Mutational analysis of a nanobody against a DNA methyltransferase-related domain

The starting design is a 115-residue nanobody that rests all three of its CDR loops on a surface loop of the target and the neighbouring helices. The target is a methylated-DNA-[protein]-cysteine S-methyltransferase DNA binding domain-containing protein from Alteromonadales. Every structure and binding outcome described here comes from computation, not experiment.

Target sequence: MIKHVESLSETDKLTPAERIWHTVRLIPPGKVAAYGKIADLAGLPGRARYVGYCLRNLPDSLTLPWHRVLLSSGQIAFKAGTPQAIRQQALLENEHVRVSNNRVNLTEFGWQPSLDVLLHELVF

Starting nanobody: QLQLVESGGGLVQAGGSMRLSCAASRNIVFSLMGWHRQAPGKQRELVAKIDNGVIGYADSVKGRFTISRDNTKNTVYLQMNSLKVEDTAVYYCAAQGNPFSPEYWGQGTQVTVSS

Backbone model:
């Protein structure tokens, strides 16, 4: 087994916040995930509010596809018509994710991680 | 802290071209990057923006200016063609990560277009 001290891909020693950031980083373009789904995938079931906290407190050293994260209803968390909601909608539409009335259809665009990702990237 | 350093400004004759660069101190892939300008006696205005793959321009520069990004160099460019005296301004690079992040600004670079 190779020690991961030289790699950021090893997940067995991540803090809860690092698990969440790692999980969000894996959401592919054209797909989205609800806060609760991210918490579940990060090994933190029931911690959807904590996911929100972690995204609001992202370290300056990290860049993540924050725009791919939505409420459980598929709604953009920013109020419709605000600059933040408009920005998130534009980013999603650029990735061919349809947004209607500040909402994305999670059945259509929801991220379903492959078995490979579940077994190698999301083991906590 | 994210640091932004503009370069490439100077004096150019009307009708000429110039390219501005904005070097960022870290990865800017998911950052909203923008060029703004402020002419003497005018309010600062957005000129061009790039936000991942979403690009926008002010009407006054459409067709003449092109914003682009090189993620391997963490650098954003503004190619300015067919320059007019009215383009004379201090040009500022700006960045914002996610909506909860602060806005970061460079020191600005002077562009002077002479007739």
């Amino acid at each position: 087994m190779i020690k991961h001290v030289e790699s950021l891909s090893e997940t067995d020693k991540l803090t809860p916040a690092e698990r969440i950031w790692h999980t969000v980083r894996l959401i592919p373009p054209g797909k989205v995930a609800a806060y609760g789904k991210i918490a579940d995938l990060a090994g933190l079931p029931g911690r959807a509010r904590y996911v929100g906290y972690c995204l609001r407190n992202l370290p300056d050293s990290l860049t993540l596809p924050w725009h791919r994260v939505l409420l459980s209803s598929g709604q953009i968390a920013f109020k419709a018509g605000t600059p933040q909601a408009i920005r998130q909608q534009a980013l999603l539409e650029n990735e061919h994710v349809r947004v209607s009335n500040n909402r994305v259809n999670l059945t259509e665009f929801g991220w379903q991680p492959s078995l490979d990702v579940l077994l190698h990237e999301l083991v906590f | 802290q994210l640091q932004l350093v503009e370069s490439g400004g100077g004096l150019v004759q009307a009708g000429g071209s110039m390219r501005l660069s904005c070097a960022a101190s870290r990865n800017i892939v998911f950052s909203l990057m923008g060029w703004h300008r402020q002419a003497p006696g005018k309010q600062r205005e957005l000129v061009a923006k790039i936000d991942n793959g979403v690009i926008g321009y002010a009407d006054s520069v459409k067709g003449r200016f092109t914003i682009s990004r090189d993620n391997t160099k963490n650098t954003v460019y503004l190619q300015m063609n067919s320059l007019k005296v009215e383009d004379t301004a201090v040009y500022y690079c700006a960045a914002q990560g996610n909506p909860f992040s602060p806005e970061y600004w460079g020191q600005g670079t002077q562009v002077t277009v002479s007739s």

Numbering is sequential along each chain, with no antibody scheme applied. In CDR1, Arg26 lies against target Asp60 and Ser61, while Phe30 covers target Thr63, Leu64, Pro65 and His67. In CDR2, Asp51 forms a salt bridge with target Arg87, and Asn52 hydrogen-bonds to target Glu95. CDR3 lays Asn98, Pro99 and Phe100 across a patch that includes target Trp66 and Phe78. Each variant is compared with the baseline, the best design up to that point.

The S31G/N98M/Y104F variant looks like a far worse binder than the baseline in the predictions. Binder Ser31 originally grazes target Arg87, Asn98 rests on target Trp66, and Tyr104 hydrogen-bonds to target Asp60. All the mutations remove polar groups, but the variant cannot be placed reliably and none can be singled out.

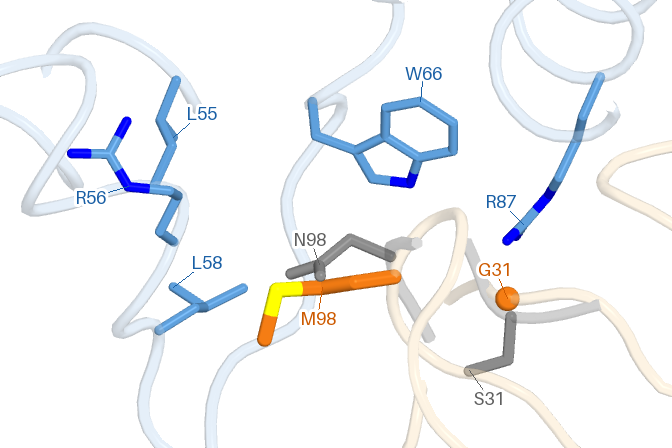
N98M and S31G are overlaid on the baseline pose near target Trp66 and Arg87, with old side chains gray, new ones orange and target residues blue. Here and below, any dashes link polar atoms that lie close in one sampled model; the description keeps to bonds found in a majority of the models.

For R26S/G53S/Y104F, the computed verdict is strongly detrimental. Binder Ser26 loses the arginine's hydrogen bond to the backbone of target Asp60, and Phe104 lacks the hydroxyl that bonded to the same residue. Binder position 53 still only brushes target Asn94. The weakened hold on Asp60 probably outweighs a new backbone hydrogen bond from binder Phe30 to target Arg87.

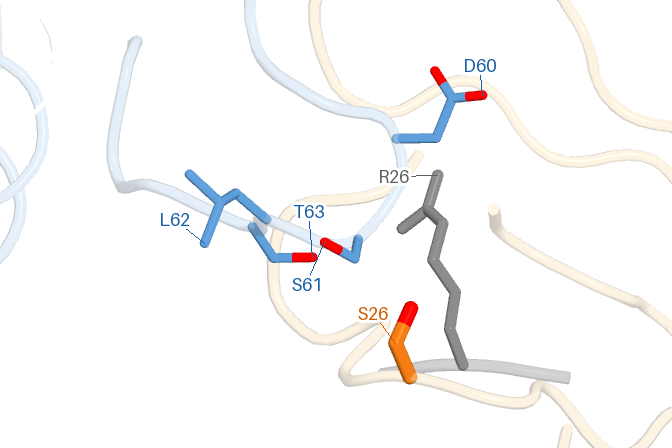
R26S is shown beside target Asp60 and Ser61.

As for Q96E, the nanobody is predicted to end up binding far worse. Gln96 in CDR3 makes only marginal contact with target Arg87. A glutamate might be expected to pair with that arginine, yet no dependable pose emerges, and the contacts do not explain why.

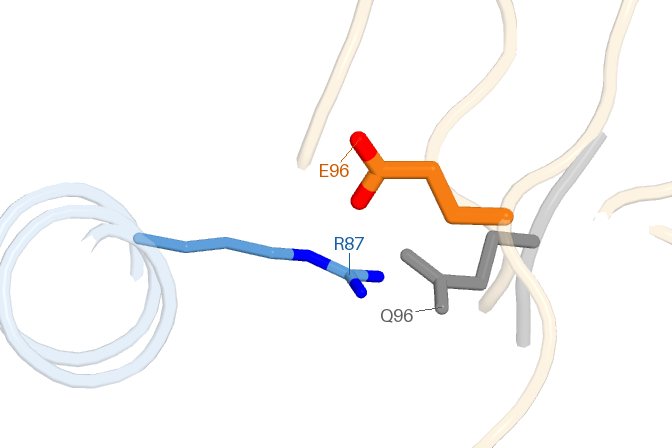
Q96E is overlaid on the baseline pose beside target Arg87.

If F30R is tested, it should come out level with the baseline. The arginine keeps the packing on target Thr63, Leu64 and Pro65, but leaves His67 and approaches the like charge of target Arg68. Binder Asp51 also stops packing against target Arg87. Arginine's long aliphatic stem may substitute for much of the ring.

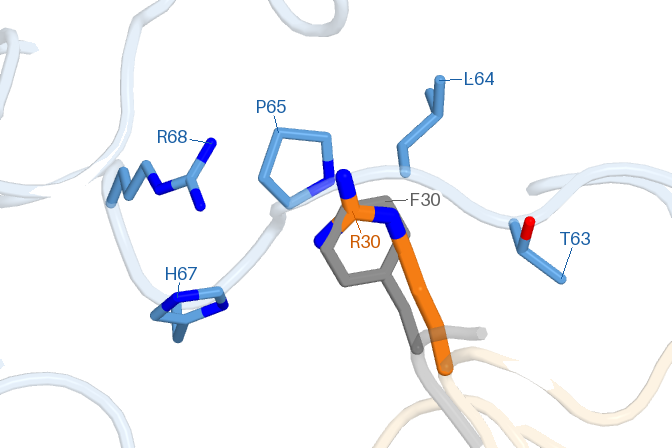
F30R is shown with target Thr63, Pro65, His67 and Arg68.

The P99T variant looks like a much weaker binder when modelled. Binder Pro99 nestles against target Trp66, Phe78 and Gln84, whereas the threonine variant finds no convincing placement. Proline probably both shapes CDR3 and offers a nonpolar face to the aromatic rings.

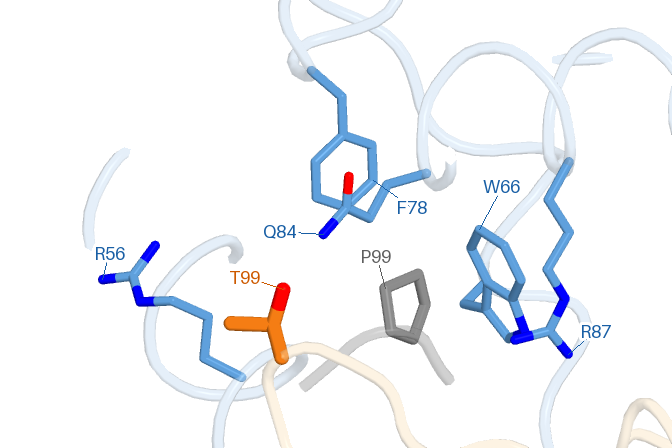
P99T is overlaid on the baseline pose near target Trp66, Phe78 and Gln84.

The predicted verdict on F30Y is beneficial. Tyrosine covers the same target residues as phenylalanine: Thr63, Leu64, Pro65 and His67. Its hydroxyl may suit this partly polar surface, although the contacts show no clear cause for the gain. F30Y enters the baseline.

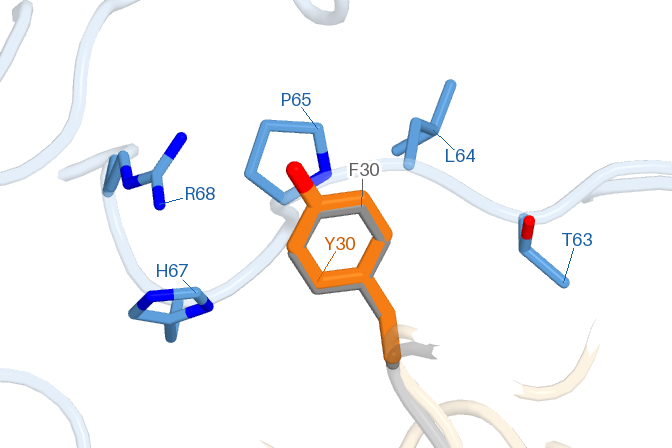
F30Y is shown against target Thr63, Leu64, Pro65 and His67.

With D51E, the nanobody is expected to end up binding better. Glu51 retains the salt bridge to target Arg87 and the contact with Leu91, and also packs against the arginine. Hydrogen bonds appear from binder Gln96 to target Arg87 and from the binder's Gly97 backbone to target Trp66. The extra methylene seems to allow a closer fit, and D51E is carried forward.

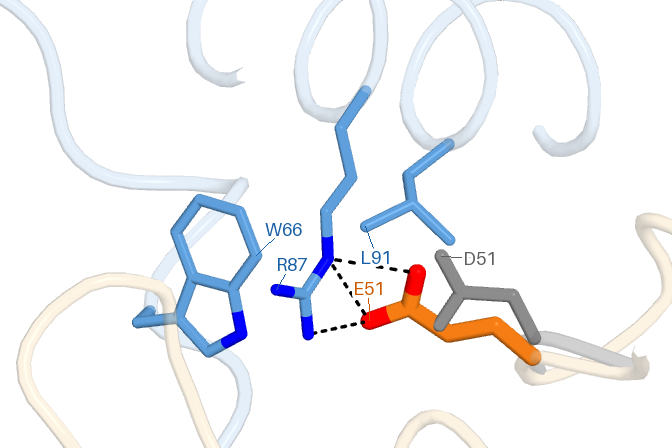
D51E is shown with target Trp66, Arg87 and Leu91.

If E51Y is tested, it should fall far behind the baseline. Tyrosine replaces the carboxylate paired with target Arg87 with a bulky neutral ring, and the complex is no longer modelled with confidence. Lost charge and crowding may both contribute.

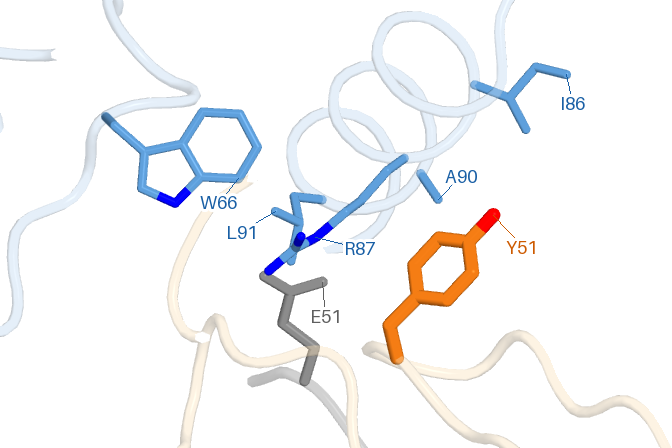
E51Y is shown with target Arg87, Ala90 and Leu91.

The V29E/S31A/G97K variant looks like a better binder in the model. Binder Val29 had no stable contact, whereas Glu29 hydrogen-bonds through its backbone to target Thr63. Ala31, like the serine, only skims that threonine. Lys97 trades the glycine's backbone bond to target Trp66 for a hydrogen bond to the target's Pro59 backbone and packing on Thr63.

Elsewhere, binder Asn27 gains a bond to target Thr63 and Pro99 meets target Arg87, while binder Arg26 and Tyr104 lose their bonds to target Asp60 and Tyr30 leaves target His67. A firmer grip around Thr63 may explain the gain, though no single mutation can be credited. All three join the baseline.

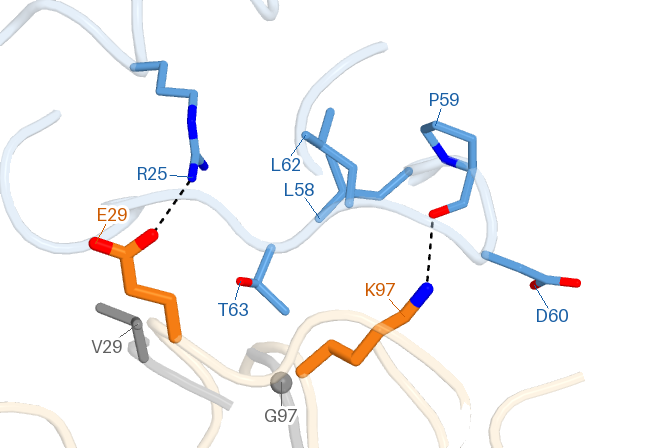
G97K and V29E are shown near target Pro59, Asp60 and Thr63.

For Y30V, the computed verdict is severely detrimental. Valine still touches target Thr63 and Leu64 but no longer reaches Pro65. Binder positions 27, 29 and 30 lose their hydrogen bonds to Thr63, and binder Lys97 leaves it, gaining contacts with target Asp60 and Trp66. Since phenylalanine and arginine are both accommodated, side-chain reach appears to matter here.

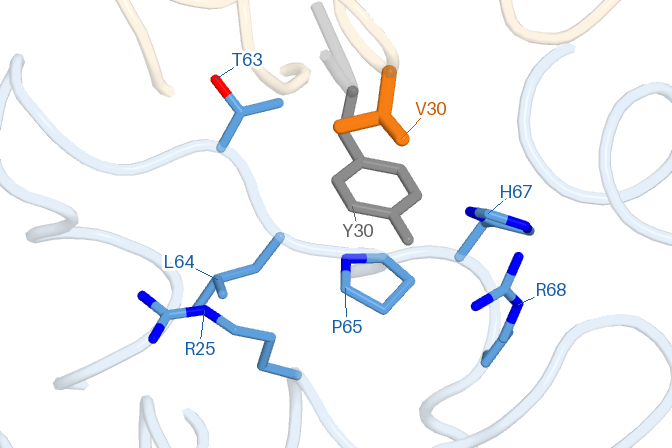
Y30V is shown with target Thr63, Leu64 and Pro65.

As for N52D, predicted binding ends up about as good as before. Binder Asn52 leans on target Leu91, whereas aspartate gives up that contact and sits near the negative charge of target Glu95. Renewed packing of binder Tyr30 on target His67 may offset this. The baseline keeps Asn52.

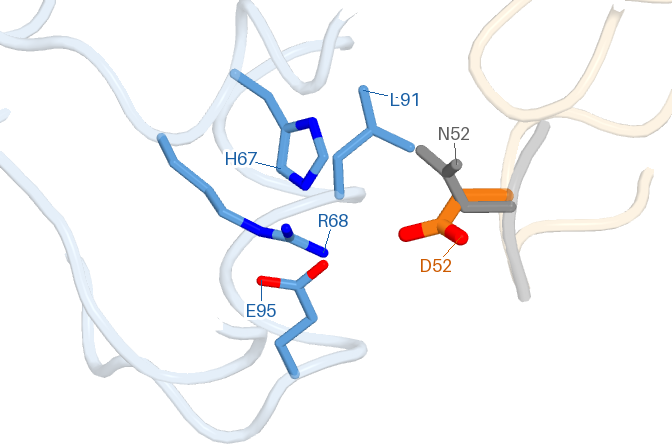
N52D is shown near target Leu91 and Glu95.

If P99L is tested, it should come out behind the baseline. Leucine preserves the contacts with target Trp66, Phe78 and Arg87 and adds Gln84, so lost packing is not the evident cause. Together with P99T, this suggests that proline's backbone constraint is valuable.

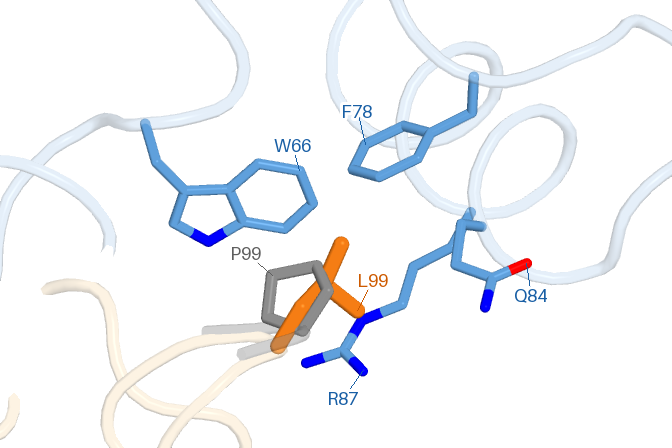
P99L is shown among target Trp66, Phe78, Gln84 and Arg87.

The E51D reversion looks like a worse binder in the predictions. Aspartate keeps the salt bridge to target Arg87 and the contact with Leu91, but binder Asn98 loses a hydrogen bond to the target's Leu55 backbone and binder Pro99 separates from Arg87. The shorter acid may preserve the ion pair at the expense of CDR3 seating.

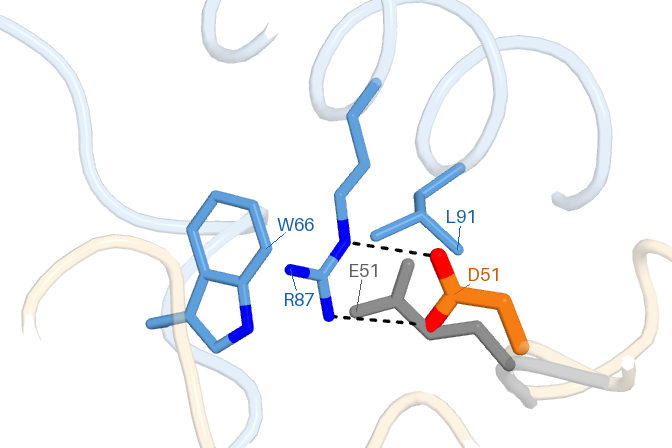
E51D is shown beside target Trp66, Arg87 and Leu91.

The modelled verdict on E51Q is strongly detrimental. Glutamine still rests on target Leu91 but cannot form the salt bridge, and binder Leu32, Gln96 and Pro99 all lose interactions with target Arg87. Because glutamine nearly matches glutamate in size, the charge is probably what organizes this region.

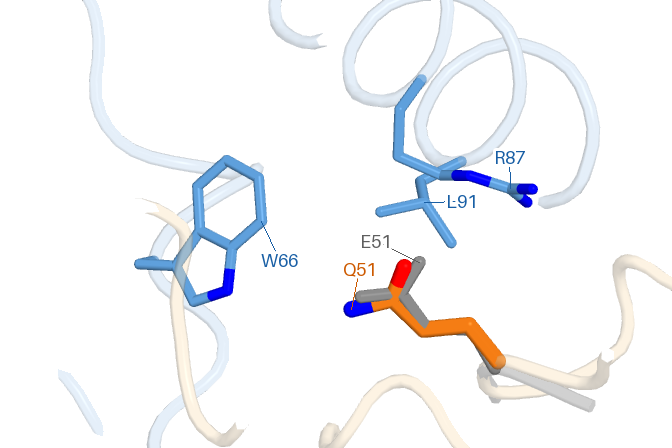
E51Q is shown near target Trp66, Arg87 and Leu91.

With E51D/N52S/K97G, the nanobody is expected to end up binding far worse. Binder Asp51 holds the salt bridge, but Ser52 scarcely reaches target Leu91, and Gly97 exchanges the lysine's contacts with target Pro59 and Thr63 for a backbone bond to Arg87. Binder Tyr30 regains target His67, yet hydrogen bonds disappear from binder Glu29 and Tyr30 to target Thr63 and from Gln96 to target Arg87. The loss exceeds that of E51D alone, suggesting a further cost from one or both accompanying mutations.

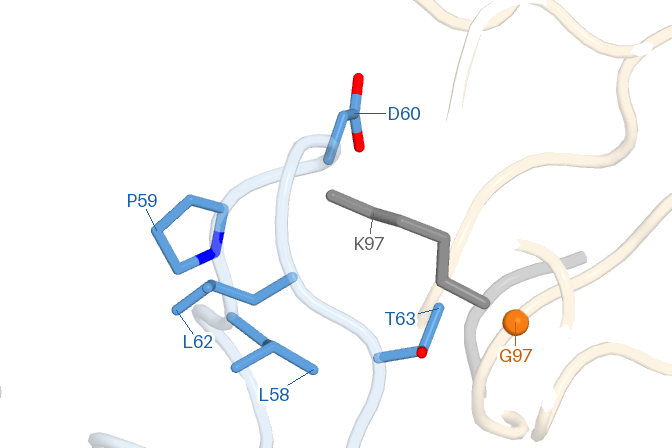
K97G is shown with target Pro59, Asp60 and Thr63.

If A31D is tested, it should finish level with the baseline. Aspartate turns a glancing contact with target Thr63 into a hydrogen bond, while binder Asn27, Glu29 and Tyr30 lose theirs to that residue. Binder Arg26 and Lys97 gain bonds to the target's Asp60 backbone, and the lysine meets target Leu58. These exchanges appear to cancel, and Ala31 stays.

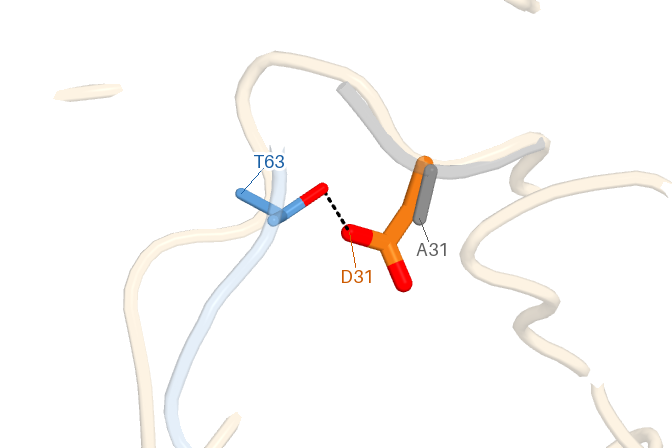
A31D is shown beside target Thr63.

The best design overall is V29E/F30Y/S31A/D51E/G97K, which has a confidently modelled interface and is predicted to bind far better than the starting nanobody.

Final nanobody: QLQLVESGGGLVQAGGSMRLSCAASRNIEYALMGWHRQAPGKQRELVAKIENGVIGYADSVKGRFTISRDNTKNTVYLQMNSLKVEDTAVYYCAAQKNPFSPEYWGQGTQVTVSS

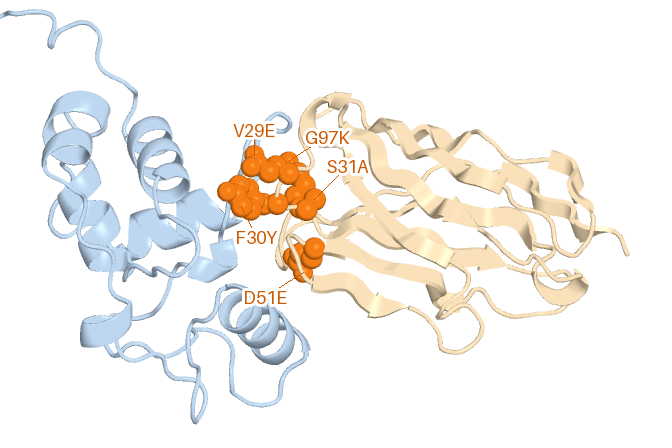
The final complex shows the target in pale blue and the binder in pale orange, with side chains that differ from the start as orange spheres.

Against this target, the predictions favor a binder that engages Arg87, the loop around Thr63, and the aromatic patch of Trp66 and Phe78. Binder position 51 calls for a negative charge to meet target Arg87, preferably with glutamate's reach. Position 30 needs a large side chain spanning target Thr63 to Pro65, with tyrosine the best tried, and position 99 favors proline against the aromatic patch. Binder Glu29, Ala31 and Lys97 are supported as a group, and positions 31 and 52 tolerate aspartate without benefit. The predictions argue against a neutral residue at binder position 51, a short branched one at 30, glutamate at 96 and replacement of Pro99, and, less certainly, against removing Arg26 and Tyr104 together.